# Minibinder variants against the probable acrEF/envCD operon repressor

The target is the probable acrEF/envCD operon repressor from Escherichia coli O157:H7.

Target sequence: MAKRTKAEALKTRQELIETAIAQFAQHGVSKTTLNDIADAANVTRGAIYWHFENKTQLFNEMWLQQPSLRELIQEHLTAGLEHDPFQQLREKLIVGLQYIAKIPRQQALLKILYHKCEFNDEMLAEGVIREKMGFNPQTLREVLQACQQQGCVANNLDLDVVMIIIDGAFSGIVQNWLMNMAGYDLYKQAPALVDNVLRMFMPDENITKLIHQTNELSVM

Starting binder, the first parent sequence: MGELTEEELRYYKKEAADEFQAFFDAFDVDDDDPEAIRAMEPGTRRRYRRERRELFRRVRARRRLAF

Predicted complex (target, then binder):
């Protein structure tokens, strides 16, 4: 009895959060009130206040309950790449873009982050949200260090700079795609986008191999 | 005093919803809008914030019984 009552209350609360995500993504966080969310969810104005004291509480919970991108893509990653850090990195970036390209809820959350929210001091910090929706810096550094040790990433590169470029490229690709999703097929383009980004960090001999693997150098 | 039954939870949720609707109606506002609150007469705004705090305190207490 009590378990079902608590689960039912949590289900209703979650339905309001999902409604809020849609409203925020369409109209913007500042333009959307709790009353607007209640109307869209077909509950009374007063009923939403049982679940949330204010919009900021709902907004923060929306992000805190969201799994990280890494957690969301984990089941789509190839097992057994522990000894191939370059392919592990490459796959995570590609699958990350492909997940975003296919999952409307993820697209809505990223639209809110990049295009529909003016952050203030009461909200969960934008940097915390960006890290959750992207890559963990420490994990990225560790995989890049392993790539340098194996010669897949040039040894003379400053990994702090590499990380800035990867983060900027990934977020910029997503941010621009969300502005015009009909402009190109992100799912299909993800491997090419990632490979061109990673090419910047390869030793010269590995760049030559990559060009030959795309098979176009011998055909004029 | 254990956990609430499904019927008791439904009752408290409806009671809270009715109280919030009456509260917002009494202050002639659609929602907890900062601009609308800022536009109130100072005495009315003070009463709004006090009564809002008291209302949420009661609702939080009832929610603790549910969870």
């Amino acid at each position: 009895m009590a378990k079902r009552t608590k689960a039912e209350a949590l289900k209703t609360r979650q339905e309001l959060i999902e409604t809020a995500i849609a409203q925020f993504a369409q109209h913007g966080v500042s333009k959307t009130t709790l009353n607007d969310i209640a109307d869209a969810a077909n509950v009374t104005r007063g009923a939403i206040y049982w679940h949330f004291e204010n919009k900021t509480q709902l907004f923060n919970e929306m992000w805190l309950q969201q799994p990280s991108l890494r957690e969301l893509i984990q089941e789509h990653l190839t097992a057994g790449l522990e000894h191939d850090p370059f392919q592990q990195l490459r796959e995570k970036l590609i699958v990350g873009l492909q997940y975003i390209a296919k999952i409307p809820r993820q697209q809505a959350l990223l639209k809110i982050l990049y295009h529909k929210c003016e952050f203030n001091d009461e909200m969960l910090a934008e940097g915390v949200i960006r890290e959750k929706m992207g890559f963990n810096p420490q994990t990225l550094r560790e995989v890049l260090q392993a790539c340098q040790q194996q010669g897949c990433v040039a040894n003379n590169l400053d990994l702090d700079v590499v990380m800035i470029i990867i983060d900027g490229a990934f977020s910029g690709i997503v941010q621009n795609w969300l502005m015009n999703m009909a402009g190109y097929d992100l799912y299909k383009q993800a491997p090419a986008l990632v490979d061109n980004v990673l090419r910047m960090f390869m030793p010269d001999e590995n760049i030559t191999k990559l060009i030959h693997q795309t098979n176009e150098l011998s055909v004029m | 005093m254990g956990e609430l039954t499904e019927e008791e939870l439904r009752y408290y949720k409806k009671e809270a919803a009715d109280e919030f609707q009456a509260f917002f109606d009494a202050f002639d506002v659609d929602d907890d809008d900062p601009e609308a609150i800022r536009a109130m007469e100072p005495g009315t705004r003070r009463r709004y914030r006090r009564e809002r705090r008291e209302l949420f305190r009661r609702v939080r207490a009832r929610r603790r019984l549910a969870f």

All structures and effects on binding described here are a prediction model's plausible guesses, not measurements.

## Design 1: Asp32Asn + Arg52Val + Phe56His

In the binder's third helix, Arg52 forms a salt bridge and a hydrogen bond with target Glu53, while Phe56 rests against target Tyr49 and Glu53. The backbone of binder Asp32, in a loop, hydrogen-bonds to the same tyrosine.

Predicted affinity falls, and the parent sequence stays. The binder cannot be placed reliably. Losing a charge pair and a hydrophobic ring near target Glu53 is a plausible cause, but the three changes cannot be separated.

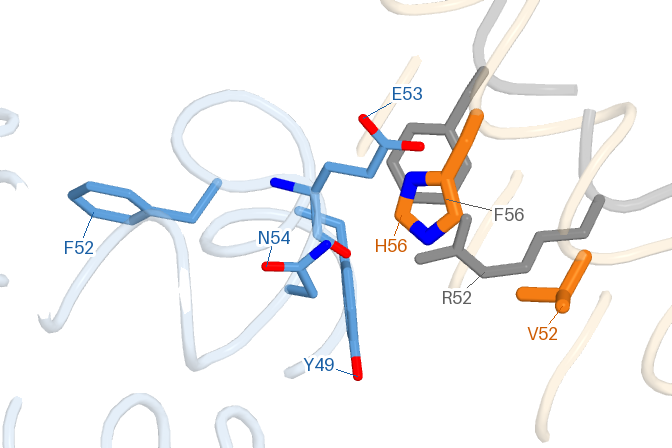
Phe56His and Arg52Val with target Tyr49, Phe52, Glu53 and Asn54; old side chains are gray, new ones orange and target residues blue. Here and below, any dashes link polar atoms that lie close in one sampled model; some don't hold up in repeat predictions, and the text doesn't count them.

## Design 2: Leu4Val + Glu6Asn + Asp32Tyr

Near the binder's N-terminus, Leu4 grazes target Ala2 and Thr5, and binder Glu6 lies near the like-charged target Glu8. Binder Asp32 has its backbone bond to target Tyr49.

Predicted affinity falls sharply, so the changes are dropped. No dependable binding arrangement emerges. Both designs so far replace Asp32, suggesting that it supports its loop, though neither tests it alone.

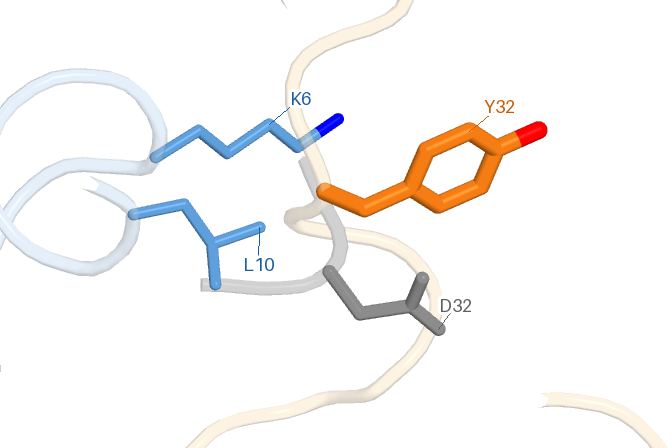
Asp32Tyr with target Lys6 and Leu10, the old binder overlaid on the new pose.

## Design 3: Phe24Gln

Phe24, in the binder's first helix, lies against target Arg45 and Tyr49.

Predicted affinity is about the same, and Phe24 stays. Glutamine finds no lasting contact and the binder shifts: its Asp25 loses a salt bridge to target Arg45, while its Asp30 gains a hydrogen bond to target Asn35. New loop contacts may make up for the missing ring.

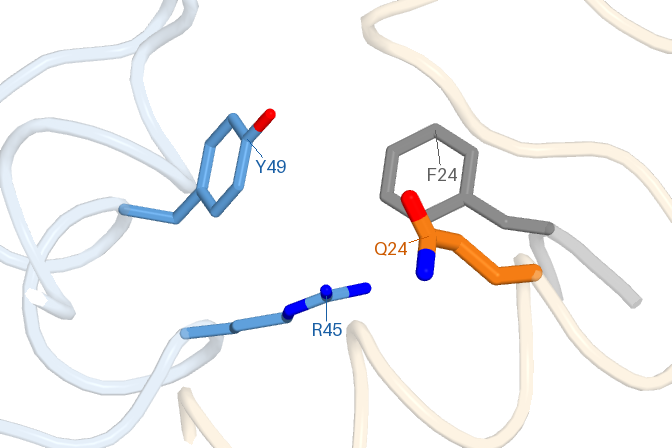
Phe24Gln with target Arg45 and Tyr49.

## Design 4: Ala26Glu + Phe67Tyr

Ala26, in the binder's first helix, has no regular partner on the target. The binder's last residue, Phe67, touches target Lys6 and Ala9.

Predicted affinity rises, and both changes enter the parent sequence. Glu26 stays off the target, and Tyr67 only brushes target Trp50. Elsewhere, binder Gln21 gains a hydrogen bond to the backbone of target Gly46, and contacts around target Thr33 rearrange. The new side chains' own contacts do not explain the gain.

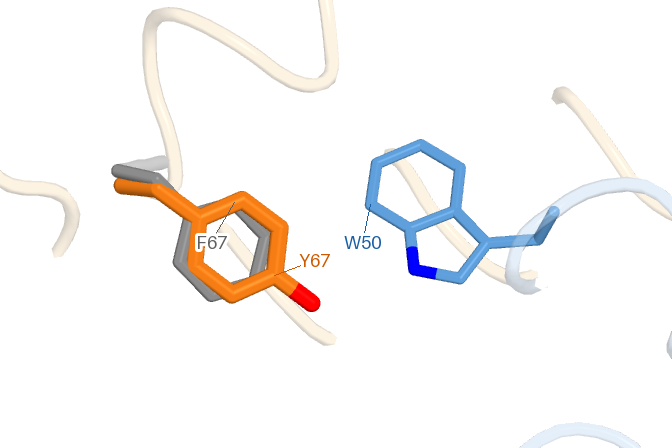
Phe67Tyr with target Trp50, the old binder overlaid on the new pose.

## Design 5: Arg10Ala + Phe24Met

In the binder's first helix, Arg10 makes no consistent contact, whereas Phe24 covers target Arg45 and Tyr49.

There is little movement in predicted affinity, and neither change is kept. Met24 reaches both of the ring's partners, so a flexible hydrophobic chain seems an adequate substitute. The binder shifts, with Ala10 just reaching target Ala9.

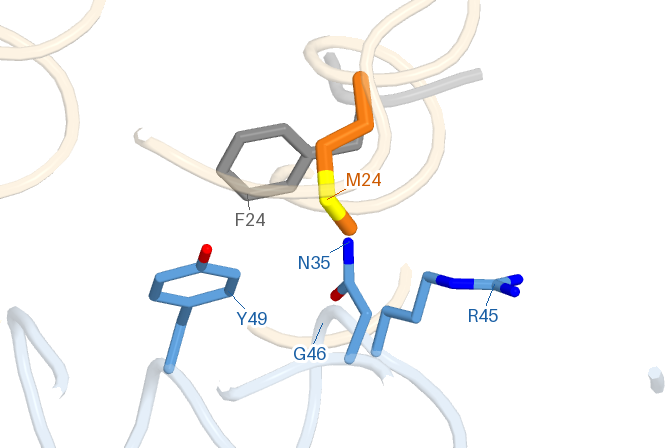
Phe24Met with target Asn35, Arg45, Gly46 and Tyr49.

## Design 6: Ala17Gln + Phe24Tyr

Binder Ala17 touches target Ala47. Two helical turns along, binder Phe24 meets target Arg45 and Tyr49.

Predicted affinity holds level, leaving the parent sequence as it is. Gln17 reaches target Gly46, Ala47 and Trp50 and hydrogen-bonds to the backbone of target Ala9. Tyr24 retains the old ring's contacts and bonds through its backbone to target Arg45. Extra contacts alone evidently do not ensure a gain.

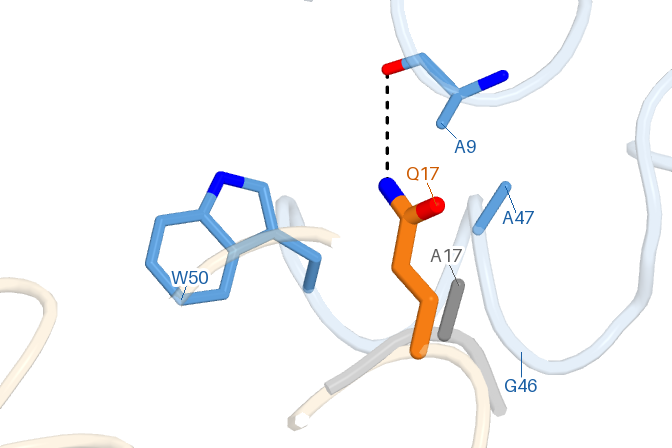
Ala17Gln with target Ala9, Gly46, Ala47 and Trp50.

## Design 7: Asp18Lys

This change reverses the charge of Asp18, a residue of the binder's first helix with no stable target contact.

Predicted affinity is essentially unchanged, and Asp18 remains. Lysine also finds no partner, although contacts shuffle along the helix. Charge probably matters little at a position outside the interface like this one.

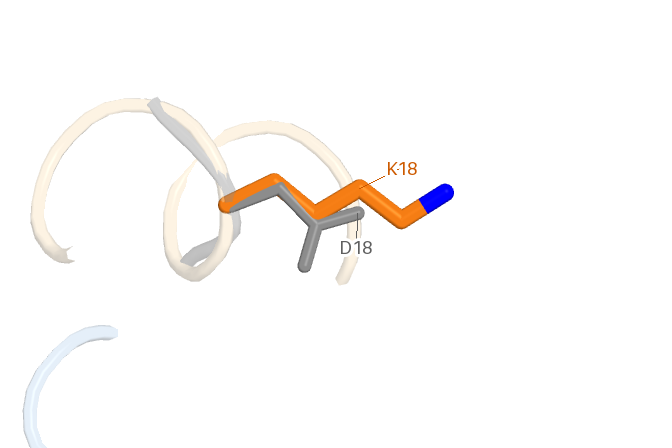
Asp18Lys, the old binder overlaid on the new pose, with no target residue near enough to draw.

## Design 8: Phe24Leu

Leucine replaces the binder's aromatic Phe24, which sits against target Arg45 and Tyr49.

The change leaves predicted affinity steady and is not retained. Leu24 contacts the same pair. Together with the glutamine and methionine variants, this suggests that the site does not require a ring.

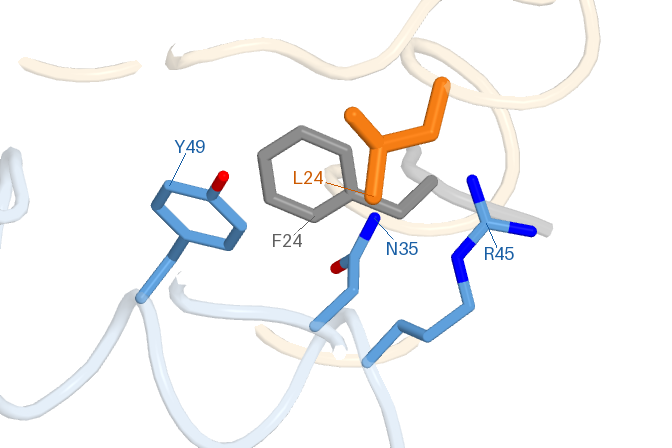
Phe24Leu with target Asn35, Arg45 and Tyr49.

## Design 9: Phe24Tyr + Ala36Val + Ile37Arg

Binder Phe24 touches target Arg45 and Tyr49. Ala36 and Ile37, in the binder's second helix, have no persistent target contacts.

Predicted affinity falls steeply, and the parent sequence stands. The binder's placement becomes uncertain. Tyr24 is tolerated in design 6, so suspicion rests on the second helix, where a branched valine or a charge replacing isoleucine could disturb the fold.

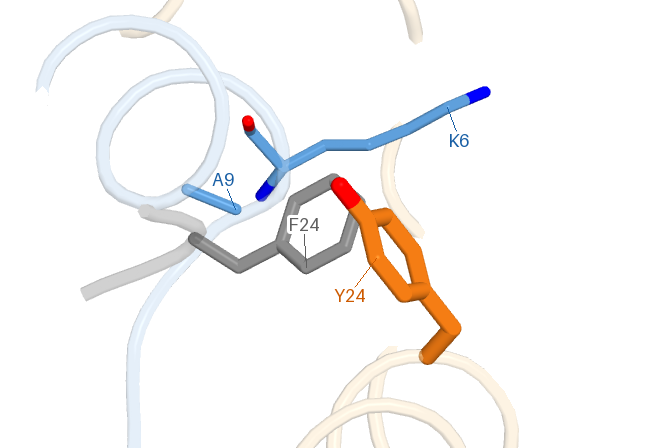
Phe24Tyr with target Lys6 and Ala9, the old binder overlaid on the new pose.

## Design 10: Gln21Leu + Val29Glu + Arg63Val

Binder Gln21 hydrogen-bonds to the backbone of target Gly46, and the binder's loop residue Val29 skims target Arg45. Binder Arg63, in the third helix, leans on target Trp50 and bonds to its backbone, although the like-charged target Arg13 is close.

A large fall in predicted affinity rules these changes out. The model settles on no trustworthy arrangement. Leucine and valine side chains cannot donate hydrogen bonds to the target backbone, which may explain the loss, though Glu29 could also contribute.

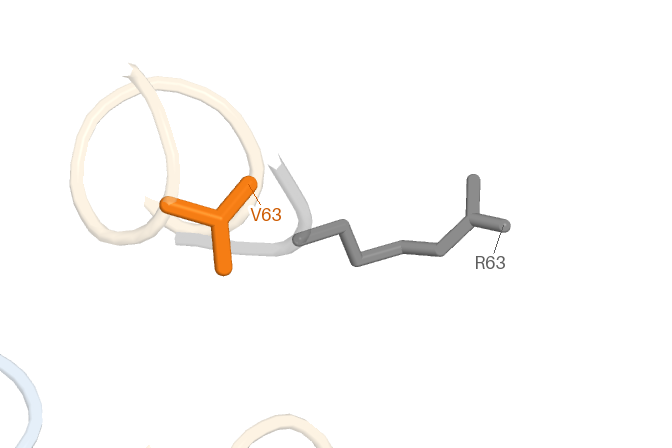
Arg63Val, the old binder overlaid on the new pose, with no target residue near enough to draw.

## Design 11: Lys14Gln

Lys14 sits in the binder's first helix without a regular target partner.

Predicted affinity hardly moves, so Lys14 stays. Gln14 touches target Lys6, but this contact and the removal of a positive charge apparently add little.

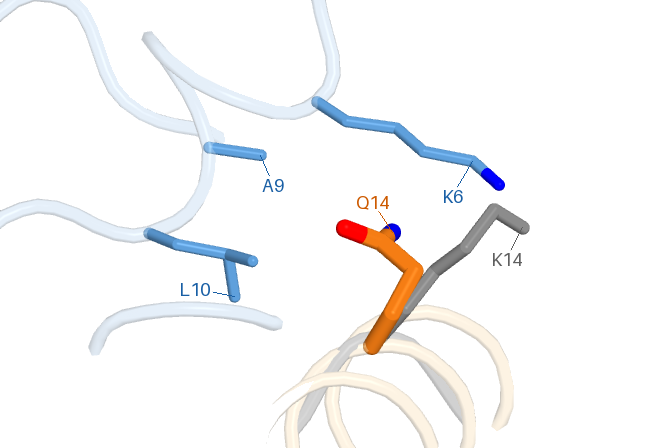
Lys14Gln with target Lys6, Ala9 and Leu10.

## Design 12: Ala17Gln + Phe20Ala + Arg62Val

Binder Ala17 meets target Ala47, and binder Phe20, one turn away, lies over target Gly46 and Tyr49. Arg62, in the binder's third helix, has no lasting contact in this parent sequence.

Predicted affinity rises, and all three changes carry forward. Gln17 spans target Gly46, Ala47 and Trp50, Ala20 only grazes the old ring's partners, and Val62 meets target Trp50. Gln17 brings no gain alongside Tyr24 in design 6, so it may work better beside a small residue 20, or the other changes may supply the benefit.

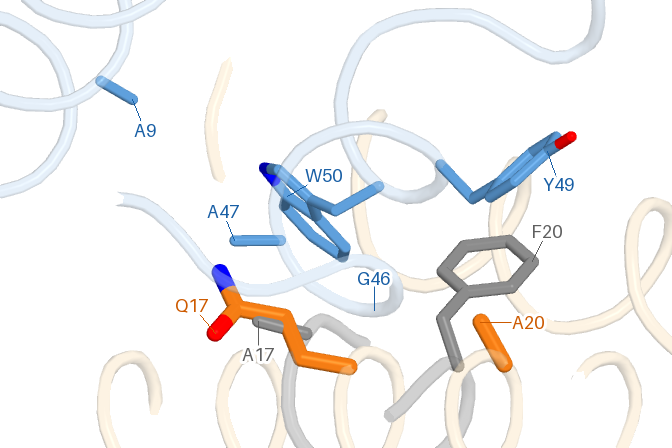
Ala17Gln and Phe20Ala with target Ala9, Gly46, Ala47, Tyr49 and Trp50.

## Design 13: Ala16Asp

Ala16, midway along the binder's first helix, rests against target Trp50.

With this change predicted affinity rises, and Asp16 joins the parent sequence. It still touches target Trp50, while binder Val62 loses that contact. Salt bridges appear elsewhere, from binder Asp28 and Asp30 to target Arg45 and from binder Arg63 to target Glu53. The benefit may be indirect, through a small adjustment that aligns these charges.

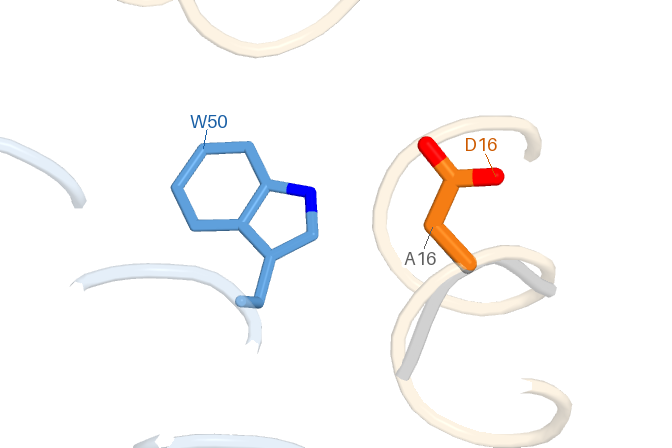
Ala16Asp with target Trp50.

## Design 14: Gln17Val + Arg52Met

Binder Gln17 lies across target Gly46, Ala47 and Trp50. Binder Arg52 hydrogen-bonds to the backbone of target Glu53.

Predicted affinity falls far below that of the parent sequence, which is kept. The new contacts cannot be read reliably. Valine may fit poorly where glutamine reaches across the surface, and methionine cannot supply arginine's hydrogen bond. Design 1 also loses Arg52 and fares worse, but neither isolates it.

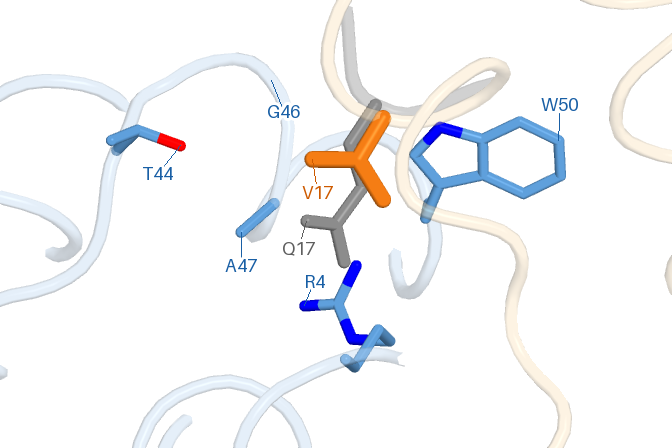
Gln17Val with target Arg4, Thr44, Gly46, Ala47 and Trp50.

## Design 15: Ala20Leu + Tyr67Gln

Binder Ala20 touches target Gly46. Binder Tyr67 now nestles among target Ala9, Leu10, Arg13, Trp50 and His51, hydrogen-bonding to the arginine and histidine.

Predicted affinity stays roughly level, and the pair is set aside. Gln67 only brushes target Lys6 and Arg13, whereas Leu20 extends across target Gly46, Tyr49 and Trp50. Better packing at one position may offset the loss at the other.

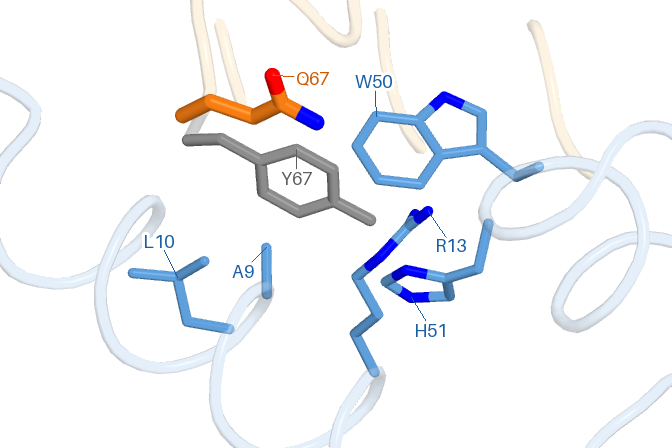
Tyr67Gln with target Ala9, Leu10, Arg13, Trp50 and His51.

## Design 16: Gln17Trp

Tryptophan replaces binder Gln17, which contacts target Gly46, Ala47 and Trp50.

The result is a steep fall in predicted affinity, so Gln17 remains. Trp17 still meets target Ala47 and Trp50 but trades target Gly46 for Arg4. Binder Glu6 and Leu9 lose contacts with the target's N-terminus as others form nearby. The rigid indole is probably too bulky to let the first helix sit as before.

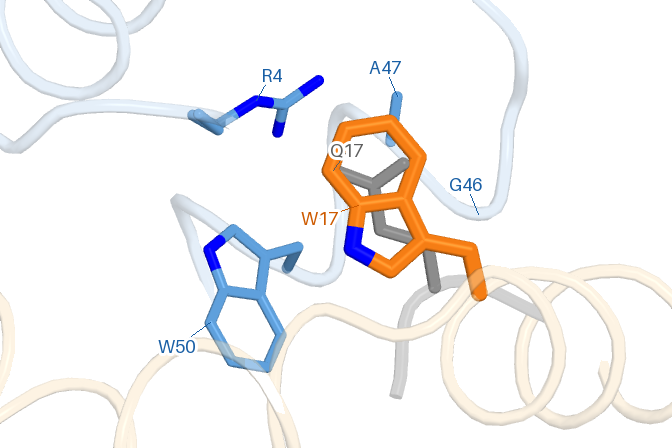
Gln17Trp with target Arg4, Gly46, Ala47 and Trp50.

## Design 17: Lys13Met + Asp31Tyr

Binder Lys13, in the first helix, lies along target Trp50. The binder's loop residue Asp31 touches target Thr33, Leu34 and Lys55, with hydrogen bonds to target Leu34 and Tyr49.

Predicted affinity shows no clear change, and the parent sequence stays. Met13 keeps the tryptophan contact, suggesting that lysine's hydrocarbon stem is what matters there. Tyr31 only skims target Tyr49, and binder Asp28 and Asp30 lose their salt bridges. Binder Asp32 may compensate through new bonds to the backbone of target Leu34 and Lys55.

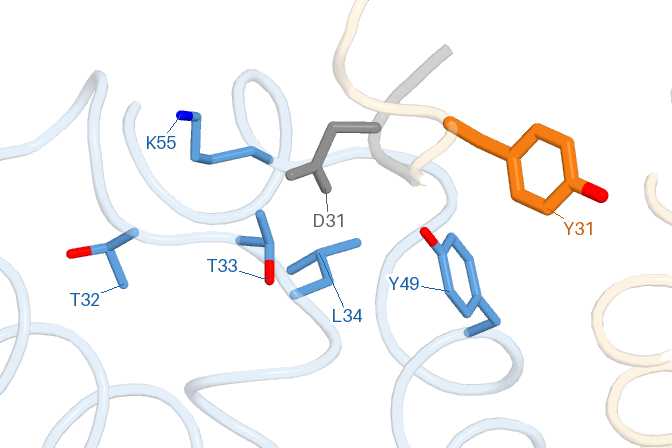
Asp31Tyr with target Thr32, Thr33, Leu34, Tyr49 and Lys55.

## Design 18: Arg10Ala

In the current parent sequence, binder Arg10 sits close to another positive side chain, target Arg4.

Predicted affinity rises, and Ala10 is adopted. It makes only faint contact with target Thr5, so relief of charge repulsion is the likely reason. That fits the neutral result for this change alongside Phe24Met in design 5, whose parent sequence shows no such close approach.

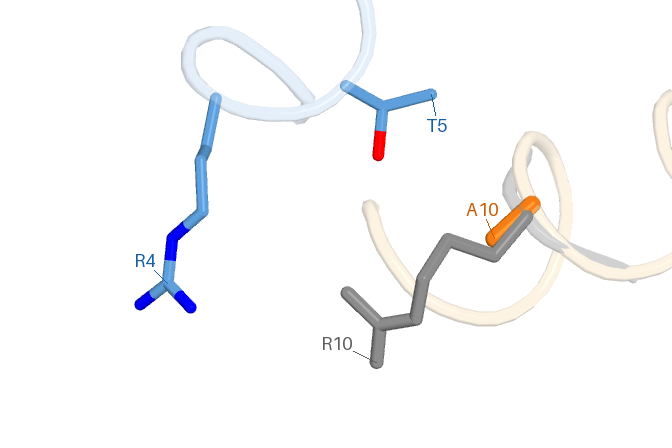
Arg10Ala with target Arg4 and Thr5.

## The final sequence

Design 18 is the best overall, with predicted affinity far above the start and a confidently modelled interface. It carries Arg10Ala + Ala16Asp + Ala17Gln + Phe20Ala + Ala26Glu + Arg62Val + Phe67Tyr.

Final binder: MGELTEEELAYYKKEDQDEAQAFFDEFDVDDDDPEAIRAMEPGTRRRYRRERRELFRRVRAVRRLAY

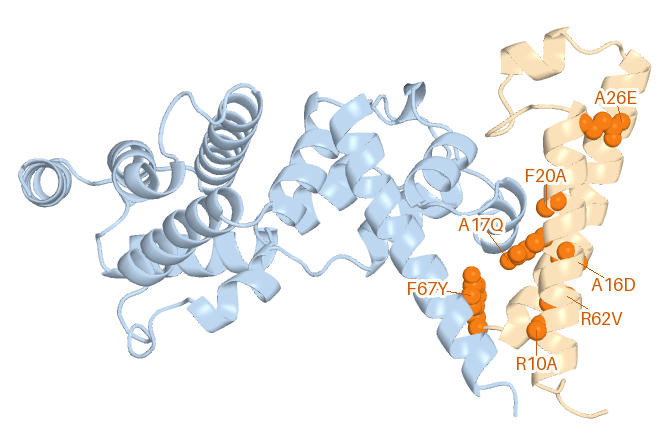
The final complex, with the target pale blue, the binder pale orange and side chains that differ from the start as orange spheres.

## What this target wants from a binder

The predictions favor a binder that covers target Arg45 through Trp50. Binder Lys13, Asp16, Gln17, Val59, Arg63, Ala66 and Tyr67 surround the tryptophan, while binder Gln21 hydrogen-bonds to the backbone of target Arg45 and Gly46. Single changes in the binder favor aspartate over alanine at 16, glutamine over tryptophan at 17, and alanine over arginine at 10 when target Arg4 is near. Binder position 24 is permissive, accepting leucine and even glutamine. Position 20 holds alanine in the best design, although its size is never tested alone.

Around this center, the models favor complementary charges: binder Asp25, Asp28 and Asp30 facing target Arg45, and binder Arg52, Arg60 and Arg63 facing target Glu53. They argue against a bulky ring at binder position 17. On weaker evidence from combined changes, they also discourage valine there, hydrophobic replacements for the binder's hydrogen-bond donors at 21, 52 and 63, replacing its Asp32, and disturbing positions 36 and 37 in its second helix.